Q: The binder covers a patch of strands and neighbouring loops on a bacterial carbohydrate-binding protein, a surface that mixes acidic side chains, glycines and aromatic rings.

The target sequence is: MKETTPDTGGGQDVGGIDSQDWIAFGNVQIPRTGTYLVEYRVATPNNNGKISLDINSGATVLGEIDVPNTGSFASYRTVSHVVQITAGTYQFGLYAVTGGFDLNWWKITQLY

The starting antibody Fv is: VH: EVQLQQSGPELVKPGASVKMSCKASGYTFTEFRMHWVKQKPGQGLEWIGYIRPADGETKYNEKFKGKATLTSDKSSSTAYMELSSLTSEDSAVYYCARKRSFNYWGQGTLVTVSA VL: DIVMTQSPATLSVTPGDRVSLSCRASQSIYSNLHWYRQKSHESPRLLIKYATRLESGIPSRFSGSGSGSDFTLSINSVEPEDVGVYYCQNTGQFPLTFGSGTKLEIK

How does it sit on that surface?

A: The heavy chain (HC) lies over Asp18, Asp21, Phe73 and Asp102, while the light chain (LC) covers Trp22 to Gly26 and reaches Gln91. Binder residues always carry HC or LC here, and unlabelled residues belong to the target. Numbering is sequential along each chain and follows no antibody scheme. Every structure and outcome is computed, with no measured affinity behind it.

Q: What happens in the first trial, HC R52N with LC Y30L?

A: The pair is predicted to weaken binding greatly. HC Arg52 rests on Phe73 and forms a salt bridge with Asp102, while LC Tyr30 lies across Ala24, Phe25 and Gly26. The variant has no reliable placement, so its contacts are unknown. Asparagine lacks arginine's reach and charge, but neither change is tested alone here. The start remains the running best.

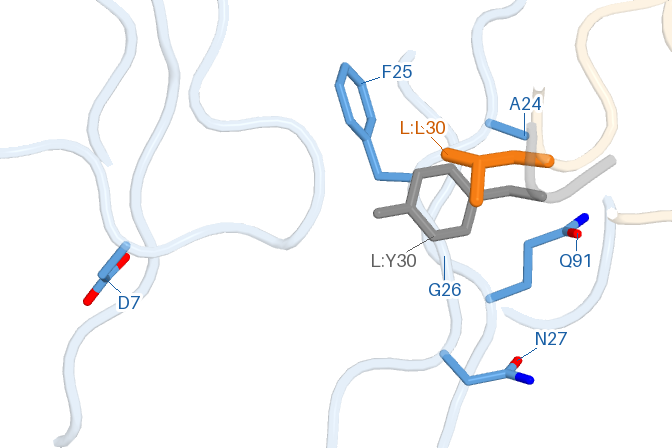
LC Y30L near the target's Ala24, Phe25 and Gly26, with the old side chain gray, the new one orange and target residues blue. Dashes in these pictures mark polar contacts in a single prediction; the text follows the consensus of the predictions, so the two can differ.

Q: What about HC R33F alone?

A: Predicted affinity falls. HC Arg33, in CDR-H1, forms salt bridges with Asp18 and Asp102. Phenylalanine keeps the backbone hydrogen bond to Asp18 and the packing against Gly16 and Asp18, but loses the charge pairing. A ring with no polar group probably suits this acidic patch poorly, and the change is dropped.

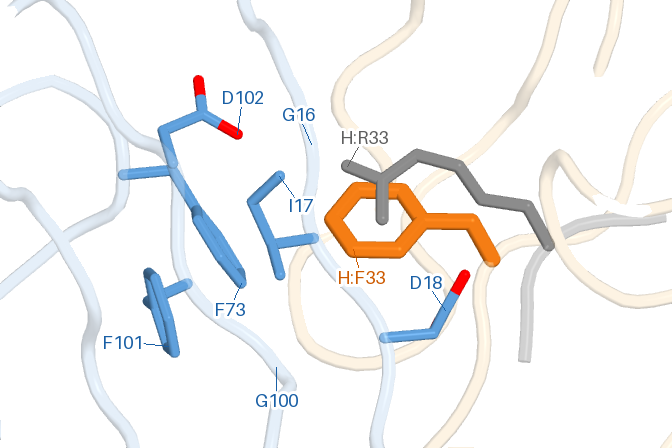
HC R33F with the target's Gly16, Asp18 and Asp102.

Q: How does HC E31N fare with LC Y30F and N32F?

A: The predicted effect is strongly negative, and the start stays. HC Glu31 only grazes Asp18, and LC Phe30 would keep a ring for the Ala24 to Gly26 stretch. LC Asn32 hydrogen-bonds to the backbone of Ala24, which a phenylalanine side chain cannot do. That is a plausible cause, though the variant yields no dependable structure to check.

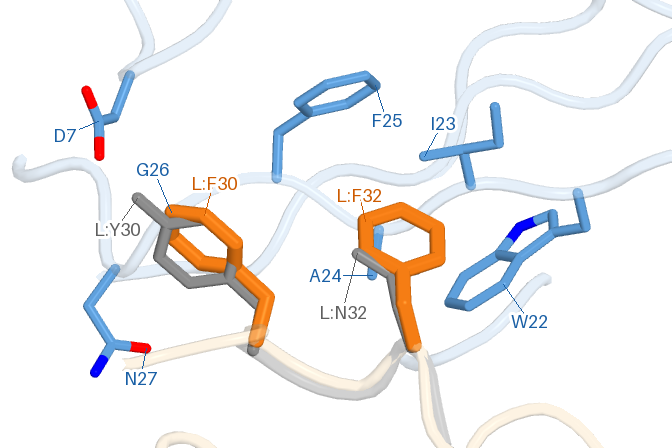
LC Y30F and N32F, overlaid on the earlier pose, beside the target's Ile23 to Gly26.

Q: And HC F32Y with LC N32Y and F94G?

A: These are predicted to diminish binding sharply and are not kept. HC Phe32 sits against Asp18 and Ser19, and LC Phe94 just brushes Val14. The small amide of LC Asn32 again gives way to a large ring, which may crowd Ala24. The modelled complex is too uncertain to separate the three changes.

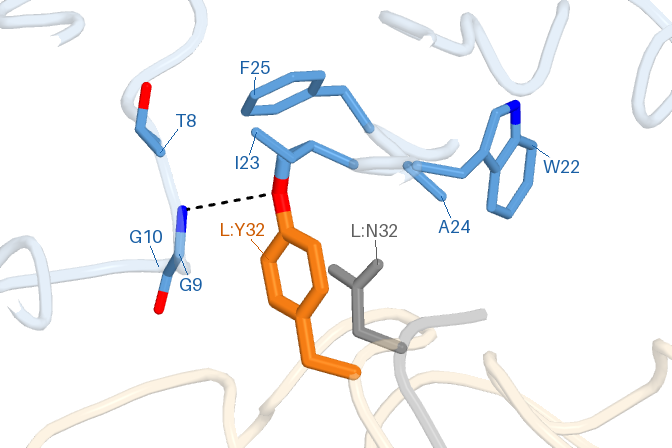
LC N32Y near the target's Trp22, Ile23 and Ala24.

Q: Suppose LC N32Y comes with HC F32L and Y50W?

A: Predicted affinity drops steeply, so the start stands. Leucine removes the HC Phe32 ring from Asp18 and Ser19, and tryptophan adds bulk where HC Tyr50 skims Gly16. No trustworthy pose emerges. The recurring loss of LC Asn32 looks suspicious, but it is never the only change.

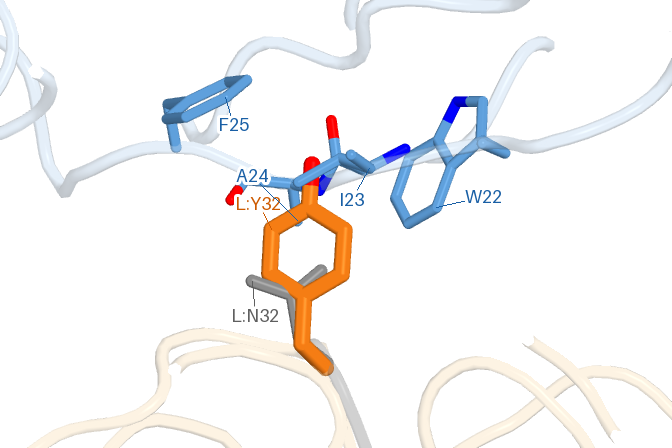
LC N32Y, overlaid on the earlier pose, with the target's Trp22 to Phe25.

Q: What comes of HC D55W with LC Q93F and F94P?

A: The predicted effect is large and negative. HC Asp55 leans on Phe73, LC Gln93 has no stable contact, and LC Phe94 hardly reaches Val14. These modest contacts do not explain why the variant cannot be placed reliably, although proline might distort CDR-L3. All three changes are discarded.

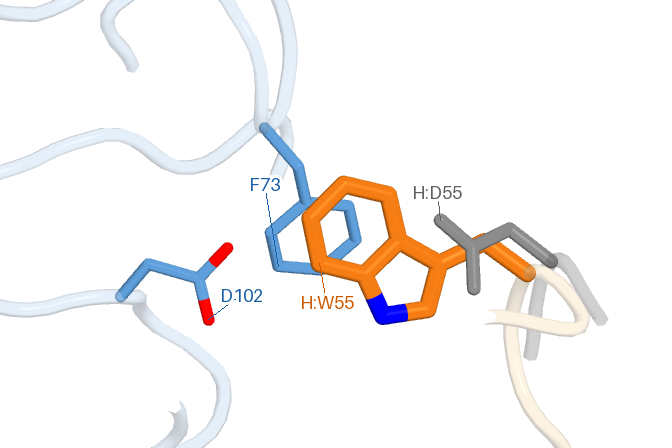
HC D55W, overlaid on the earlier pose, near the target's Phe73 and Asp102.

Q: How about HC K99P with LC Y30D and N32K?

A: This set is predicted to weaken binding severely and is rejected. HC Lys99, in CDR-H3, pairs with Asp21 and hydrogen-bonds to the Ser19 backbone, and proline can do neither. The LC changes put charges where a ring and a neutral amide meet Ala24. Any of these could account for the lack of a clear pose.

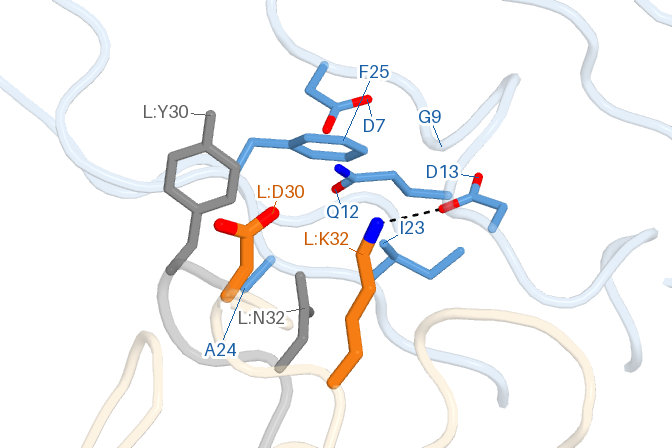
LC Y30D and N32K near the target's Ile23, Ala24 and Phe25.

Q: What does HC K99R do alongside LC Q93E and L96F?

A: Predicted affinity falls a long way, leaving the start in place. Arginine keeps the charge that HC Lys99 offers Asp21, but its broader tip may fit differently. LC Gln93 and LC Leu96 make no lasting target contact, so their replacements could act indirectly. Without a credible modelled complex, the cause stays open.

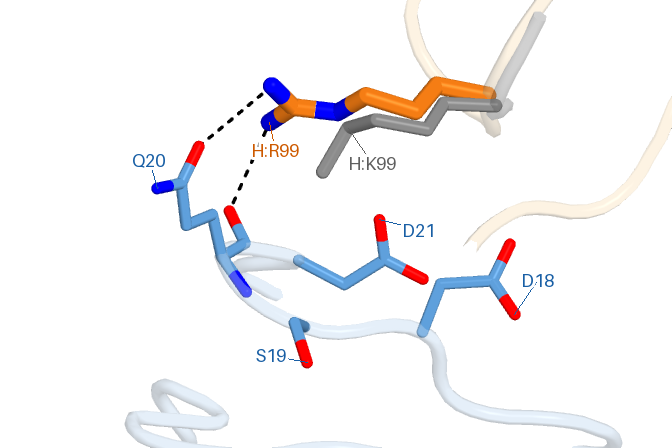
HC K99R beside the target's Asp18 to Asp21.

Q: And HC R52L and E57L with LC S31N?

A: They are predicted to diminish binding greatly and are set aside. HC Leu57 would remove a negative charge lying close to Asp102, but HC Leu52 gives up a salt bridge to that same residue. LC Ser31 hydrogen-bonds with Gln91, an arrangement that asparagine might disturb. The variant's placement is too doubtful to tell.

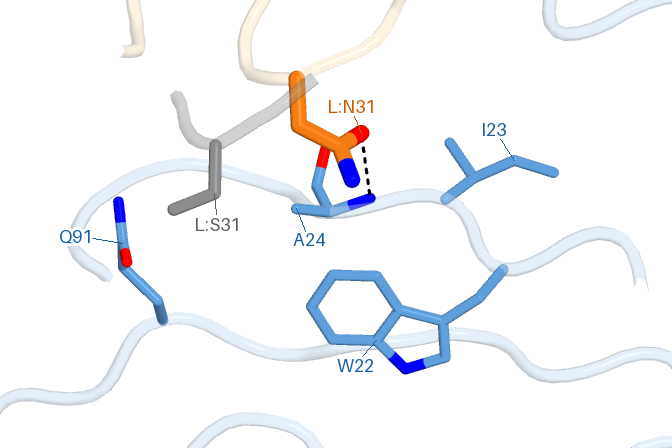
LC S31N with the target's Ala24 and Gln91.

Q: What happens with HC R33T and LC T91Y?

A: The pair is predicted to strengthen binding and becomes the running best. HC Thr33 loses arginine's salt bridges, but keeps the backbone hydrogen bond to Asp18 and adds one from its hydroxyl. In CDR-L3, LC Thr91 makes no regular contact, whereas LC Tyr91 hydrogen-bonds to the Trp22 backbone. LC Tyr50 shifts its own bond from that backbone to Gln20's, and HC Lys99 now also packs against Asp18. Either change, or both, could supply the gain.

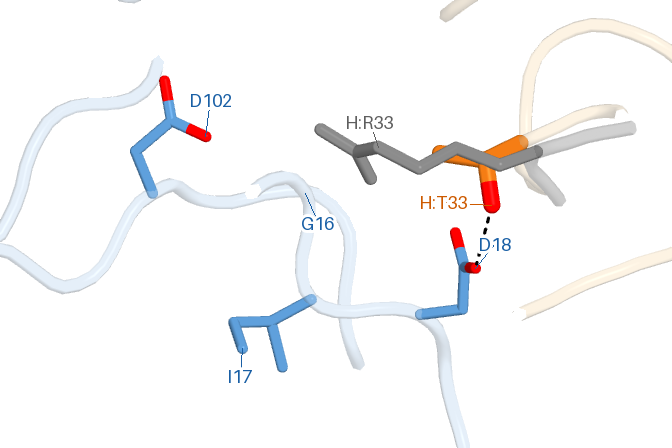
HC R33T with the target's Gly16, Asp18 and Asp102.

Q: On that design, what does HC K99F do?

A: It is predicted to weaken binding drastically, with no convincing pose, and is dropped. HC Lys99 lies against Asp18 and pairs with Asp21. This change comes alone, so the position itself matters. A rigid, uncharged ring probably cannot replace a slender, positive side chain between these acids.

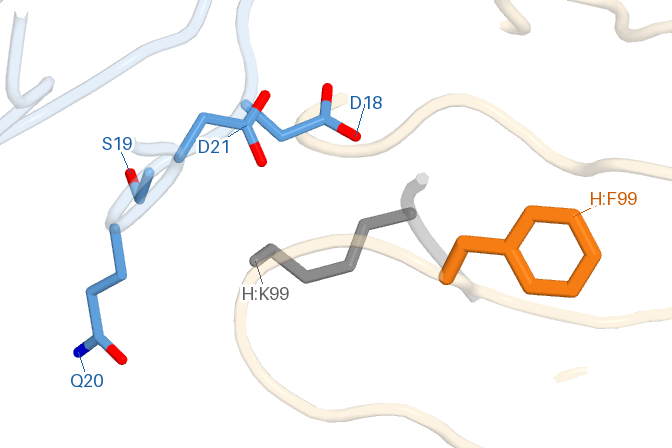
HC K99F among the target's Asp18, Ser19 and Asp21.

Q: What about LC Y30L alone?

A: Predicted affinity rises, and this is the new running best. Leucine covers the same Ala24, Phe25, Gly26 and Gln91 as tyrosine, while LC Tyr91 gains packing against Ile23. A smaller hydrophobic side chain may let the LC settle closer, though the contacts say little. The result also casts suspicion on HC R52N in the first trial, albeit in a different background.

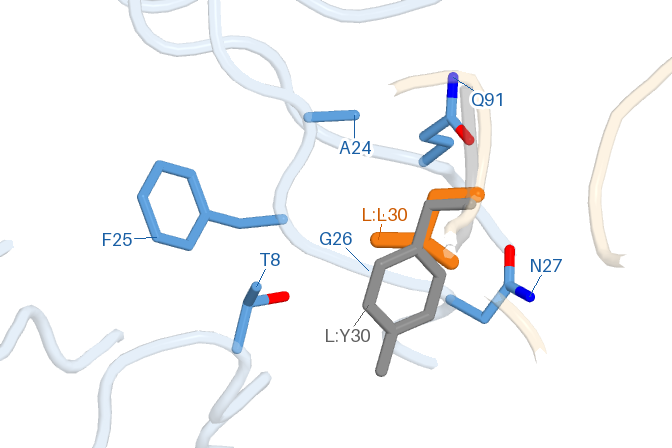
LC Y30L against the target's Ala24, Phe25, Gly26 and Gln91.

Q: How do HC R52F and E57R fare with LC N32L?

A: The predicted effect is heavily negative, so none is kept. HC Arg57 would put a positive charge near Asp102, but HC Phe52 cannot form the existing salt bridge there. LC Leu32 also lacks the amide that meets the Ala24 backbone. With no secure pose, these remain possible reasons only.

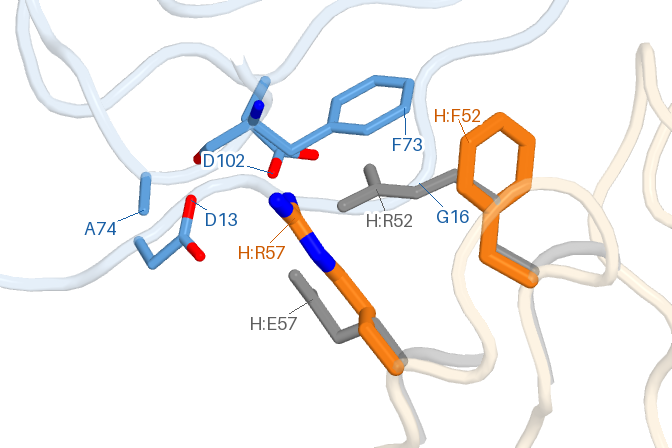
HC R52F and E57R, overlaid on the earlier pose, near the target's Phe73 and Asp102.

Q: And HC T33R and Y50N with LC L30Y?

A: Predicted binding is essentially unchanged, and the running best stays. HC Arg33 keeps the backbone bond to Asp18 without recovering its salt bridges. HC Asn50 loses tyrosine's hydrogen bond and packing at Gly16, while LC Tyr30 covers what leucine does. Packing of HC Arg100 against Asp21 and LC Tyr91 against Ile23 also disappears. The contacts do not explain why these losses cost so little. Still, LC Tyr91 survives here without HC Thr33, hinting that it contributes to their earlier gain.

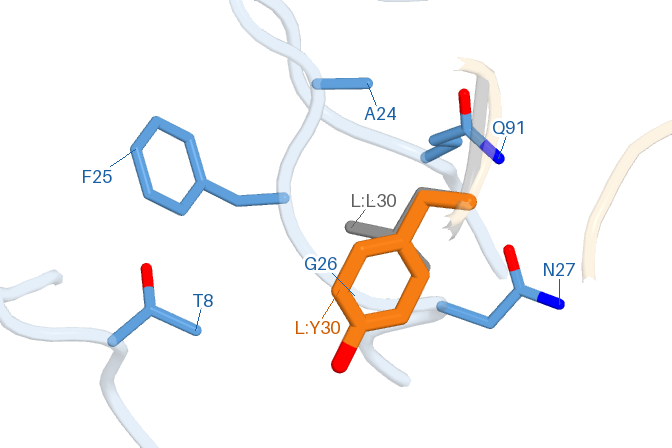
LC L30Y beside the target's Ala24, Phe25, Gly26 and Gln91.

Q: What follows from HC D55L with R100E?

A: Predicted affinity falls sharply, and both are rejected. HC Arg100 hydrogen-bonds to the Gly15 backbone, packs against Ile23 and pairs with Asp21. Glutamate would present a like charge to Asp21, a likely source of trouble. HC Leu55 also alters a contact with Phe73, however, and no reliable structure distinguishes the two.

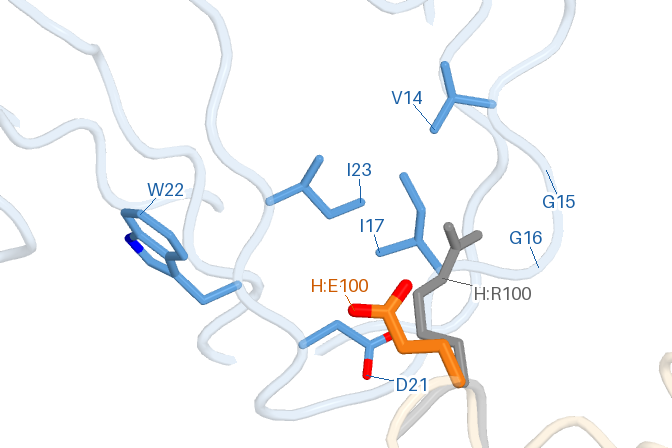
HC R100E, overlaid on the earlier pose, near the target's Gly15, Asp21 and Ile23.

Q: What about HC R52W and N103D with LC L30Y?

A: The combination is predicted to boost binding, and all three changes carry forward. HC Trp52 keeps arginine's contact with Phe73, spreads onto Gly16, Ile17, Gly100 and Phe101, and replaces the Asp102 salt bridge with a hydrogen bond. HC Glu57 now rests on Phe73, clear of its clash of charges with Asp102, and LC Phe94 reaches Gly15. HC Lys99 and HC Arg100 lose their salt bridges to Asp21.

HC position 103 has no persistent contact either way, and LC Tyr30 keeps leucine's packing except at Gln91. Tryptophan is the likeliest contributor, since it offers both a broad face and a hydrogen-bond donor, unlike the asparagine, leucine and phenylalanine tried there. No trial isolates it.

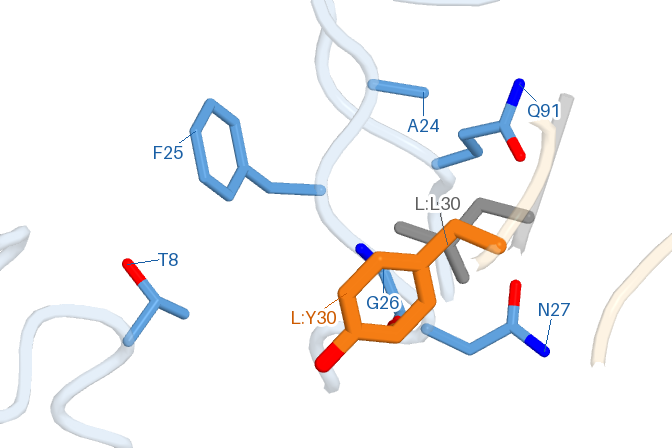
LC L30Y with the target's Ala24, Phe25 and Gly26.

Q: How does LC Y30K fare on that design?

A: Its predicted effect is negative, so tyrosine stays. Lysine touches the same Ala24, Phe25 and Gly26, so the contacts alone do not explain the loss. A flexible, charged chain presumably suits this largely nonpolar stretch less well than tyrosine or leucine.

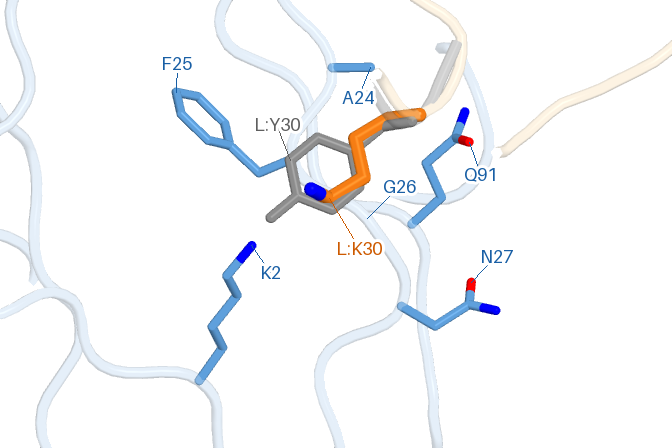
LC Y30K over the target's Ala24, Phe25 and Gly26.

Q: And HC E31D with LC Q93H?

A: Predicted affinity holds about level, and neither is adopted. HC Asp31 grazes Asp18 just as glutamate does, and LC His93, like glutamine, makes no consistent contact. Both positions seem peripheral.

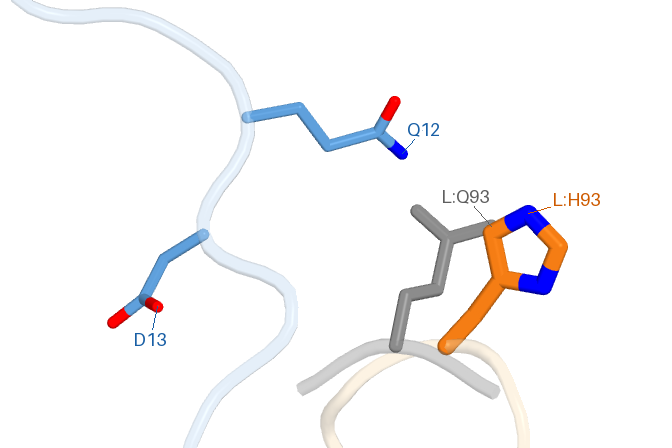
LC Q93H near the target's Gln12 and Asp13.

Q: Which design is best overall?

A: It is the one carrying HC R33T, R52W and N103D with LC T91Y, with LC position 30 back at tyrosine. It is predicted to bind far more strongly than the start, and its interface is modelled with confidence.

Its sequence is: VH: EVQLQQSGPELVKPGASVKMSCKASGYTFTEFTMHWVKQKPGQGLEWIGYIWPADGETKYNEKFKGKATLTSDKSSSTAYMELSSLTSEDSAVYYCARKRSFDYWGQGTLVTVSA VL: DIVMTQSPATLSVTPGDRVSLSCRASQSIYSNLHWYRQKSHESPRLLIKYATRLESGIPSRFSGSGSGSDFTLSINSVEPEDVGVYYCQNYGQFPLTFGSGTKLEIK

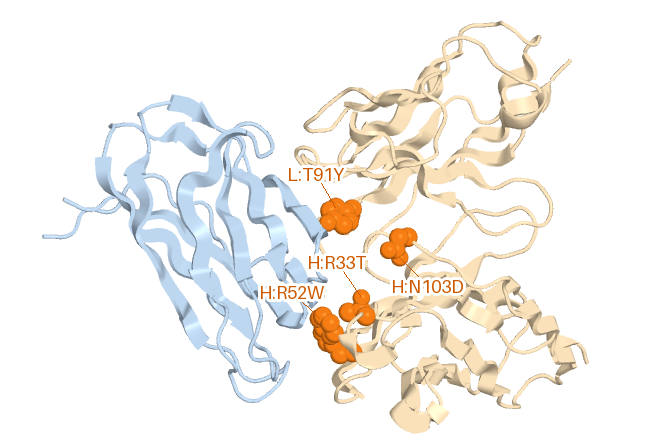
The whole final complex, with the target pale blue, the binder pale orange and side chains that differ from the start as orange spheres.

Q: What does this target want from a binder?

A: On the HC, the predictions favor tryptophan at 52, covering Phe73 and the nearby glycines while hydrogen-bonding to Asp102. They favor a polar partner for Asp18 at HC 33, with threonine in the best design. HC Lys99 and HC Arg100 are best retained beside Asp18 and Asp21, where they also hydrogen-bond to target backbone.

On the LC, they favor tyrosine at 91 against Trp22 and Ile23, leucine or tyrosine at 30 over Ala24 to Gly26, and the small amide of LC Asn32 at the Ala24 backbone. Close packing and hydrogen bonds seem to count for more than any particular salt bridge.

The clearest changes to avoid, each predicted to weaken binding on its own, are phenylalanine at HC 33 or HC 99 and lysine at LC 30. The predictions also argue against replacing LC Asn32 or reversing the charge of HC Arg100, though that evidence comes only from combined changes.